# Editing a minibinder against an Lrp/AsnC family regulator

Target, an Lrp/AsnC family transcriptional regulator from Sphingomonadales: MDSIDRIDRKILAVLQRDGRITNAALAEEVALSPSACLARVRRLEEVGIITGYRADVAVERLRPALIIYGEVTLKRHLPEDFRALESMFAADARVLEAAEISGKSDYLVKVLVTDMAEWRDLTAEWTAGPWQIERVSSSVAMHRTKGFSGYPL

Starting binder, 90 residues: GFEPETAKVRVGEYVVEVYYNYNPETDEYIFDFLVIKYADGSGVKGATFPDIEPDQPRYSKEELLEQVREDLREQGLSDEDIEAVLSEIR

Folding the sequences together gives this model.
């Protein structure tokens, strides 16, 4: 595995700010020829350091949107229960993020709903379903103090 | 059986939403949660979210009203506004 050098880190930092930058402009910013810059970007993609490109979307301007942070605790810690729950989270587009966490709860999830009634219906489905959920603790996002804008490199 | 209910009440600059379930056969209530939103749509002022479990406590109407009153008082609503909210609970 080749190490990531200072130029690679600069390329990544620029791409995190402007994923639609042209290769010519990127090469100029990092002081490389266009062919050398393209080769580096392609390698970063190939080895999986660049995992994809996405638009940032202001969903609240398109529809009513509430973000709920949920902590989910299972009744039992059996592998099949974890797999079933993870499959359900993966299948539901409203579940934006899910992570198995240490501590009191088993999962931390970030969920997008239209209103609190949808959250009530969703959690009722979760607790009535086959996933062996013991408890869901909920927090509604009151406002976003800081959004994700990239990693420090 | 238990049927989902929502009481939505405008009190001054806020809208209070109380989510609960009511069983007309047993006259029992299950409290889900409540949320206080700014009436201008700018966001959420506050909320009470008890943990959600498959086996939720059953309340009488008086117990539900007292729980909601206590939660709204902690959020700083006036007694007059609180009673307006309570009057909308089935």
């Amino acid at each position: 595995m080749d190490s990531i050098d200072r130029i690679d880190r600069k390329i990544l930092a620029v791409l995190q700010r402007d994923g639609r930058i042209t290769n010519a402009a990127l090469a100029e910013e990092v002081a490389l020829s266009p062919s050398a810059c393209l080769a580096r970007v392609r390698r970063l993609e190939e080895v999986g350091i660049i995992t994809g490109y996405r638009a940032d979307v202001a969903v609240e301007r398109l529809r009513p949107a509430l973000i709920i942070y949920g902590e989910v605790t299972l009744k039992r810690h059996l592998p099949e229960d974890f797999r079933a729950l993870e499959s359900m989270f993966a299948a539901d587009a409203r579940v934006l993020e899910a992570a198995e966490i240490s501590g009191k709860s088993d999962y931390l999830v970030k969920v997008l709903v239209t209103d609190m009634a949808e959250w009530r219906d969703l959690t009722a489905e979760w607790t009535a379903g086959p996933w062996q959920i013991e408890r869901v603790s909920s927090s509604v996002a009151m406002h976003r103090t800081k959004g994700f804008s990239g990693y420090p490199l | 059986g238990f049927e989902p209910e929502t009481a939505k009440v405008r009190v001054g600059e806020y809208v209070v939403e109380v989510y609960y379930n009511y069983n007309p056969e047993t006259d029992e209530y299950i409290f889900d949660f409540l949320v206080i939103k700014y009436a201008d749509g700018s966001g959420v002022k506050g909320a009470t979210f008890p943990d959600i479990e498959p086996d939720q406590p059953r309340y009488s109407k008086e117990e539900l009203l007292e729980q909601v009153r206590e939660d709204l008082r902690e959020q700083g609503l006036s007694d007059e506004d609180i009673e307006a909210v309570l009057s909308e609970i089935r």

The target site combined a helical face, bearing Met116, Trp119 and Arg120, with a strand running from Glu134 to Val140. Strands of the binder covered the helix, while its loop residues 49 to 54 lay mainly along the target strand. All structures and binding outcomes were computed, and none was tested experimentally.

Each trial was compared with the parent sequence, the best design up to that point.

## Trial 1: Tyr19Ile+Asp51Tyr+Pro54Thr

Tyr19Ile+Asp51Tyr+Pro54Thr rendered the binder far less potent in predicted binding. In the parent, Tyr19 lay against target Met116, Ala117 and Arg120, Asp51 paired with target Arg135, and Pro54 touched target Thr127. The variant had no reliable modelled placement, and the loss could not be assigned to one edit.

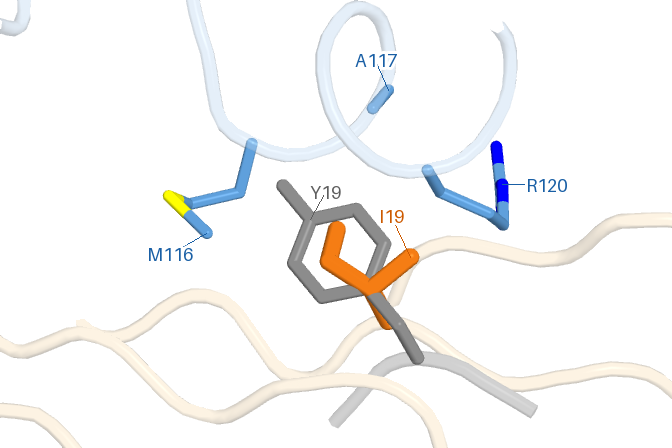
Tyr19Ile beside target Met116, Ala117 and Arg120, with the old side chain gray, the new orange and the target blue. Throughout, dashed lines are the polar contacts of just the one model drawn; some don't hold up in repeat predictions, and the text doesn't count them.

## Trial 2: Pro4Asp+Asp32Tyr+Ala47Leu

The Pro4Asp+Asp32Tyr+Ala47Leu change decreased predicted affinity. Pro4 and Ala47 had only grazed the target, whereas Asp32 formed a salt bridge with target Arg120. Removing that charge was a plausible cause, although the edits came together and the new binding geometry was uncertain.

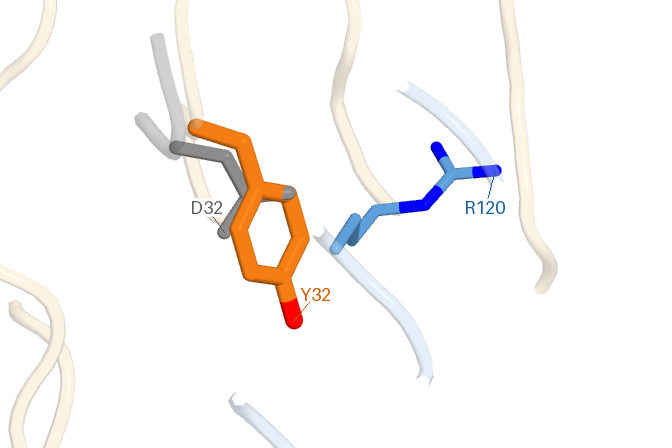
Asp32Tyr beside target Arg120.

## Trial 3: Pro4Val+Tyr19Leu+Ile52Val

Computed binding after Pro4Val+Tyr19Leu+Ile52Val was essentially unchanged. Val52 preserved the contact with target Thr123 and the backbone hydrogen bond to Val136. Leu19 touched only target Arg120, which lost its hydrogen bonds to the binder backbone, while binder Phe33 reached target Ala117. The parent was kept.

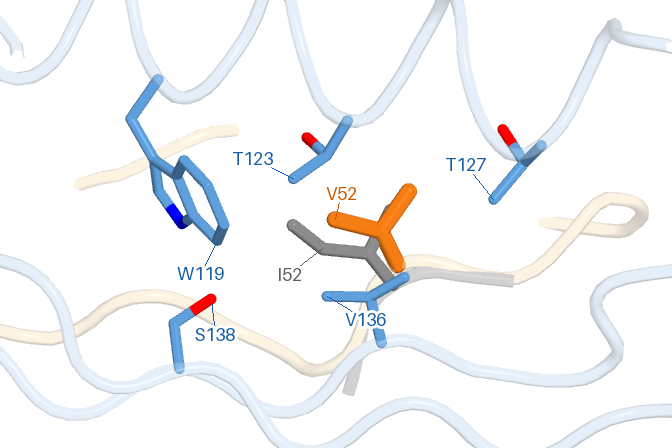
Ile52Val among target Trp119, Thr123, Thr127, Val136 and Ser138.

## Trial 4: Glu53Pro

The binder bearing Glu53Pro was predicted to stick less well than the parent. Glu53 had rested against target Arg135, and the variant could not be placed with confidence. Proline restricts the backbone and may have distorted the loop next to the hydrogen bond made by residue 52.

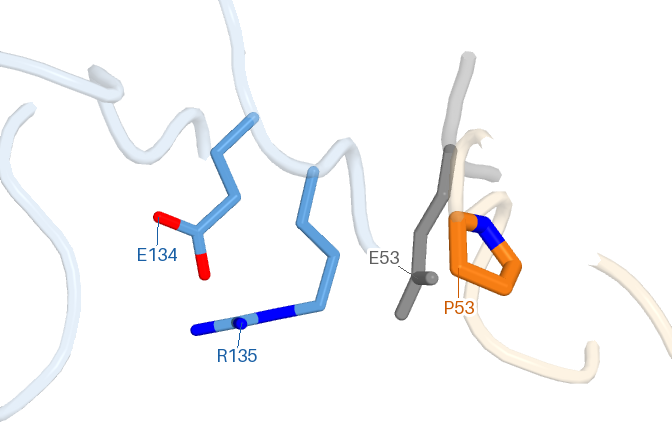
Glu53Pro near target Glu134 and Arg135.

## Trial 5: Asp51His

Asp51His rendered the binder less potent in the model. Aspartate had supplied both a salt bridge to target Arg135 and a hydrogen bond to Ser137. No dependable complex emerged with histidine, which is bulkier and mostly neutral, suggesting that a compact negative group suited this position.

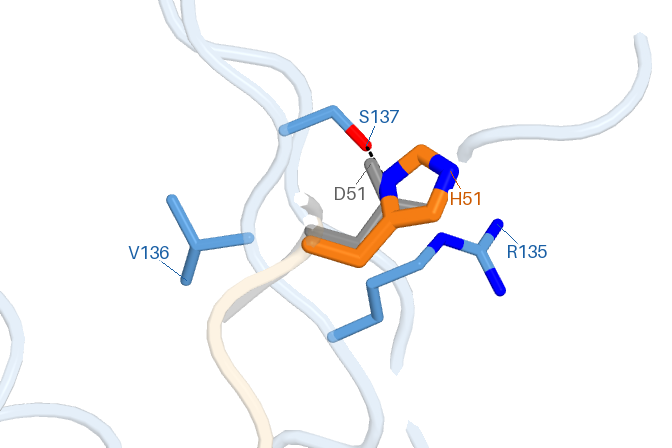
Asp51His beside target Arg135, Val136 and Ser137.

## Trial 6: Ile52Trp

Within the binder, Ile52Trp greatly increased predicted affinity. Isoleucine had touched target Thr123; tryptophan instead spread across Thr127, Ile133, Glu134, Arg135 and Val136, retaining the backbone hydrogen bond to Val136. Its broad indole ring probably buried enough surface between helix and strand to outweigh losses elsewhere, including the salt bridge from binder Asp51. This variant became the parent sequence.

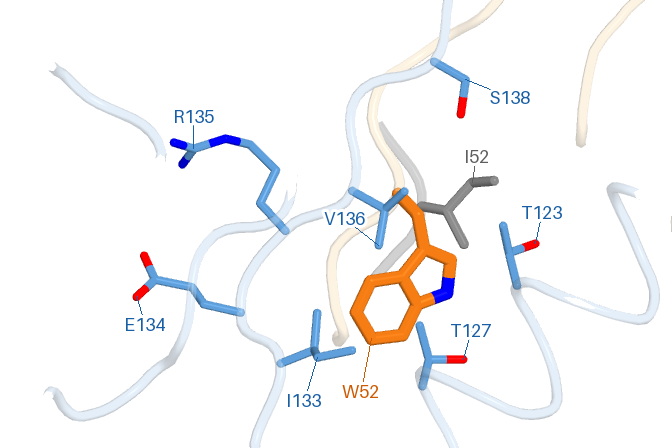
Ile52Trp among target Thr123, Thr127, Ile133, Glu134, Arg135 and Val136.

## Trial 7: Glu5Phe

Predicted binding after Glu5Phe was reduced. Both residues, in the binder's first strand, hydrogen-bonded to target Arg120 through the backbone, so the contacts did not explain the result. Losing a negative charge near arginine may have contributed.

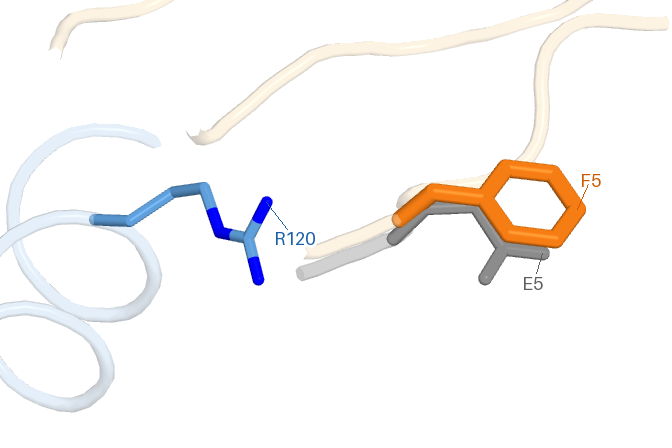
Glu5Phe beside target Arg120.

## Trial 8: Glu53Tyr

The binder bearing Glu53Tyr was expected to stick better than the parent. Like glutamate, tyrosine lay against target Arg135, where an aromatic face can favor the flat, charged guanidinium group. Binder Asp51 regained its salt bridge and Pro54 met target Glu134, suggesting a better-seated loop. The edit was carried forward.

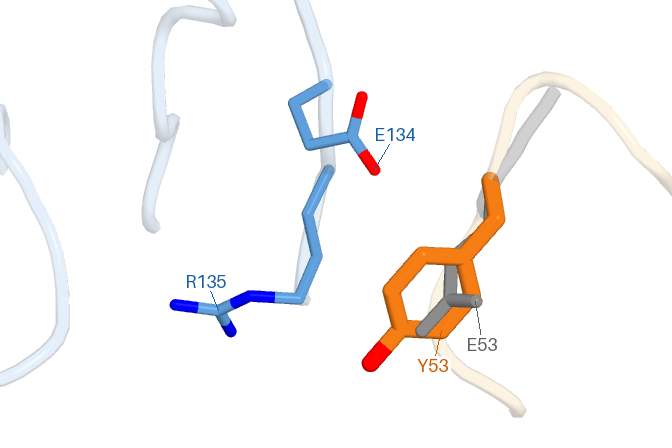
Glu53Tyr near target Glu134 and Arg135.

## Trial 9: Asp27Gly

Asp27Gly rendered the binder neither more nor less potent in predicted binding. Neither residue, in the binder's third strand, made lasting contact with the target. The parent was retained.

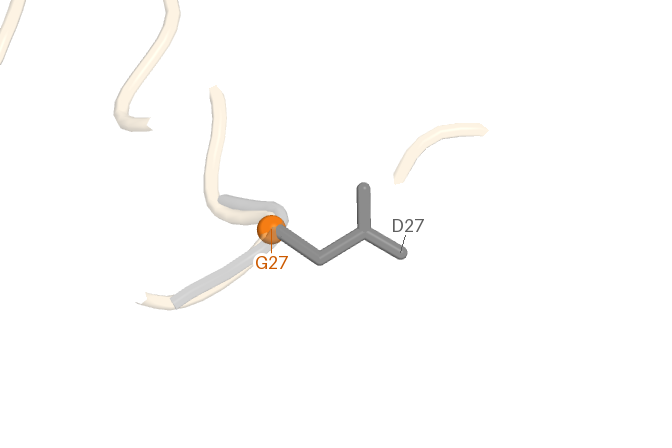
Asp27Gly, with no target residue close enough to be drawn.

## Trial 10: Phe49Tyr+Asp51Glu+Tyr53Trp

The Phe49Tyr+Asp51Glu+Tyr53Trp change sharply decreased computed affinity. Phe49 had lain against target Met116, Trp119 and Ser138 through Val140, while Asp51 and Tyr53 engaged Arg135. Each substitution was chemically conservative but larger, so together they may have crowded the loop. Without a trustworthy model of the complex, this remained conjecture.

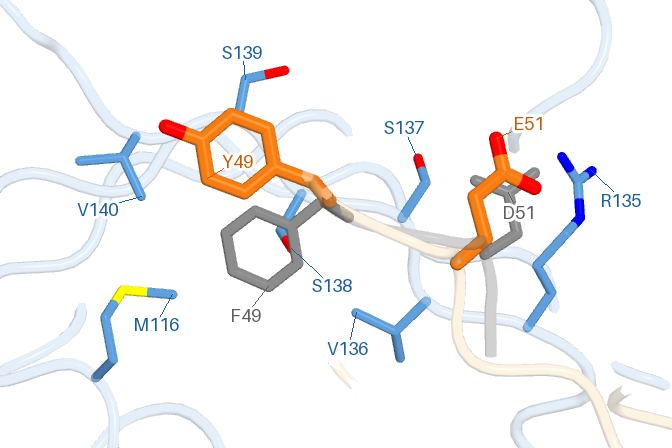
Phe49Tyr and Asp51Glu near target Met116 and the strand from Arg135 to Val140.

## Trial 11: Pro4Ile+Thr6Ala+Asp32Glu

Modelled binding after Pro4Ile+Thr6Ala+Asp32Glu was reduced. Ile4 leaned on target Arg120 and Glu32 kept the salt bridge, but Ala6 could not replace threonine's hydrogen bond to that arginine. Binder Glu5 also lost its backbone bond, and Tyr19 withdrew from target Met116 and Arg120. The added packing apparently failed to compensate for this disrupted network.

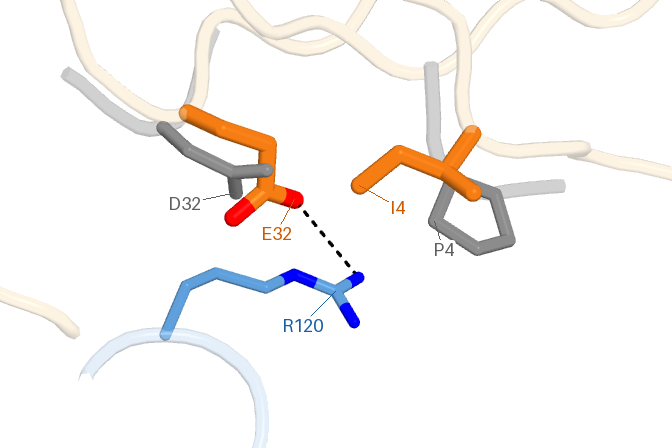
Asp32Glu and Pro4Ile around target Arg120.

## Trial 12: Lys37Phe+Phe49Leu+Asp55Asn

The binder bearing Lys37Phe+Phe49Leu+Asp55Asn was predicted to stick better than the parent. Phe37, in the third strand, reached target Leu66, a hydrophobic partner that lysine had not engaged. Leu49 still covered target Ser138 through Val140 but left Met116 and Trp119, and binder Phe33 picked up Trp119. Position 55 stayed clear of the target. No edit could be credited alone, and all three were carried forward.

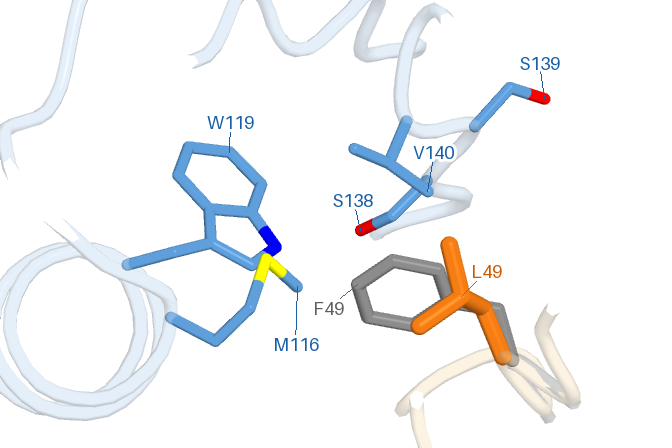
Phe49Leu among target Met116, Trp119, Ser138, Ser139 and Val140.

## Trial 13: Glu17Asp+Lys45Pro+Leu49Met

Glu17Asp+Lys45Pro+Leu49Met rendered the binder much less potent in the prediction. Asp17 lost a glancing contact with target Met116, while Met49 gained Met116 but gave up Ser139. Proline may have disturbed the binder's fourth strand, since neighboring Val44 parted from target Val140, but the effects were not separable.

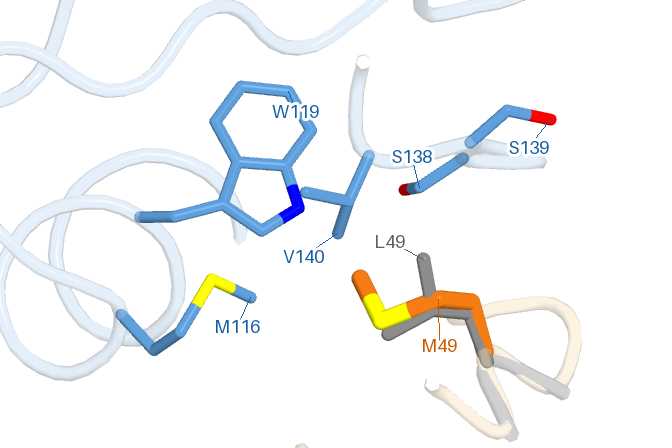
Leu49Met among target Met116, Trp119, Ser138, Ser139 and Val140.

## Trial 14: Glu17Ile

Within the binder, Glu17Ile greatly decreased expected affinity. Glutamate, in the second strand, had only brushed target Met116, and isoleucine made no steady contact. Binder Tyr19 lost a hydrogen bond to the backbone of target Ala117, and Asp51 lost its salt bridge. The effect therefore seemed indirect, perhaps a shift in how the binder sat.

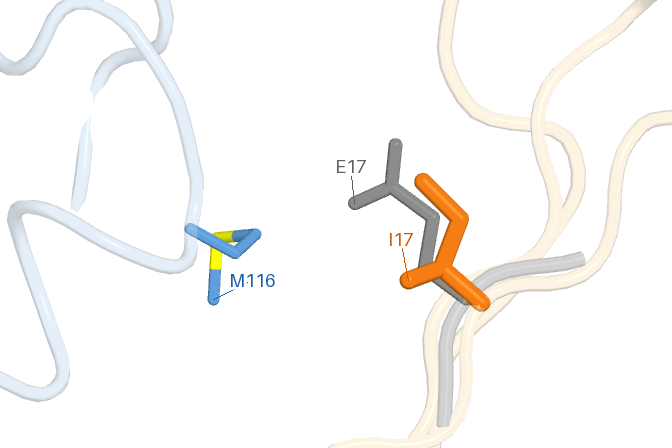
Glu17Ile near target Met116.

## Trial 15: Glu17Arg+Val44Asp+Leu49Gln

Computed binding after Glu17Arg+Val44Asp+Leu49Gln was greatly reduced, with no convincing placement of the binder. Val44 had covered target Val140 and Met142, and Leu49 also met Val140. Polar replacements would be costly to bury against this greasy surface, although the charge reversal at binder position 17 could also have mattered.

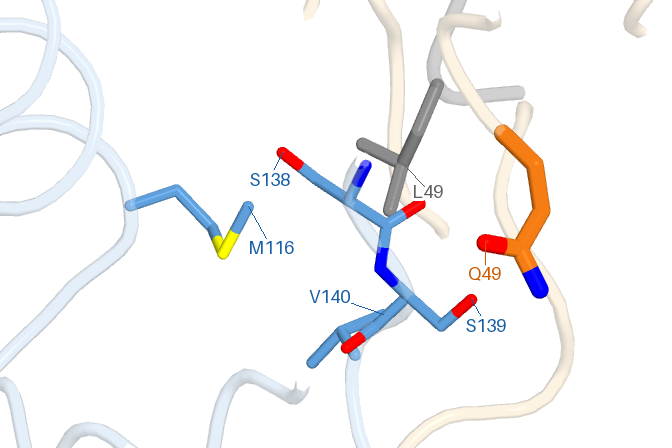
Leu49Gln, laid onto the earlier design's pose, near target Met116, Ser138, Ser139 and Val140.

## Trial 16: Pro4Arg+Arg10Glu+Trp52Tyr

The binder bearing Pro4Arg+Arg10Glu+Trp52Tyr was predicted to stick less well than the parent. Arg4 formed a salt bridge with target Asp121 but brought positive charge close to Arg120; position 10 remained out of contact. Tyr52 kept the backbone bond to target Val136, yet its ring lay against Thr123, Ala124 and Thr127, abandoning tryptophan's packing along the strand. Either repulsion or lost coverage could have contributed.

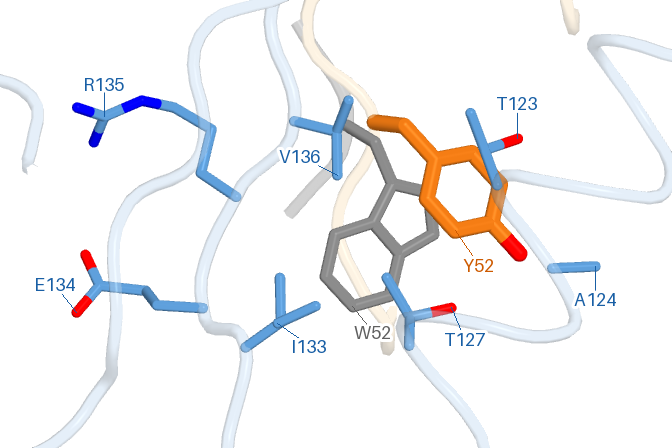
Trp52Tyr among target Thr123, Ala124, Thr127 and Ile133 through Val136.

## The final design

The best design came from trial 12 and carried Lys37Phe+Phe49Leu+Ile52Trp+Glu53Tyr+Asp55Asn. Its interface was modelled with confidence, and its predicted binding far exceeded that of the starting binder.

Final binder: GFEPETAKVRVGEYVVEVYYNYNPETDEYIFDFLVIFYADGSGVKGATLPDWYPNQPRYSKEELLEQVREDLREQGLSDEDIEAVLSEIR

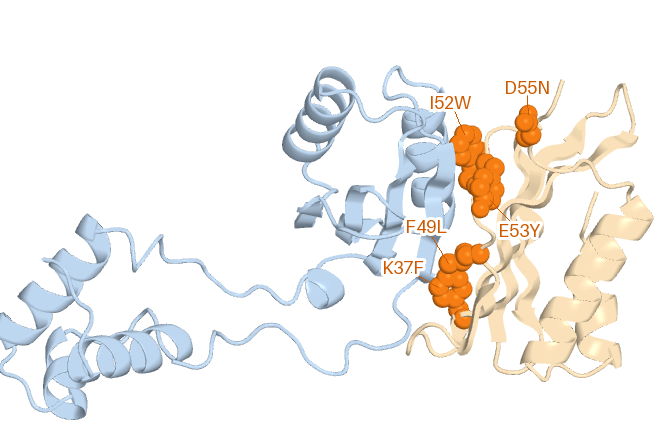
The final complex, with the target pale blue, the binder pale orange and side chains that differ from the start as orange spheres.

## What the target wanted

Along the target strand, the predictions favored a compact acid at binder position 51 for Arg135 and Ser137, tryptophan at 52 to span helix and strand, and tyrosine at 53 against Arg135. They also favored designs with hydrophobic side chains at binder positions 37, 44 and 49, facing target Leu66, Val140 and Met142.

At the helix, the favored designs packed binder Tyr19, Phe33 and Val35 around target Met116, and held Arg120 with Asp32, Thr6 and backbone hydrogen bonds. They retained binder Glu5 and Glu17, whose side chains mattered more than their contacts suggested.

The predictions argued against proline at binder position 53 and against losing the charge at 51. With less certainty, because the edits were combined, they also disfavored proline at 45, polar groups at 44 and 49, enlarging several loop residues at once, and positive charge beside target Arg120.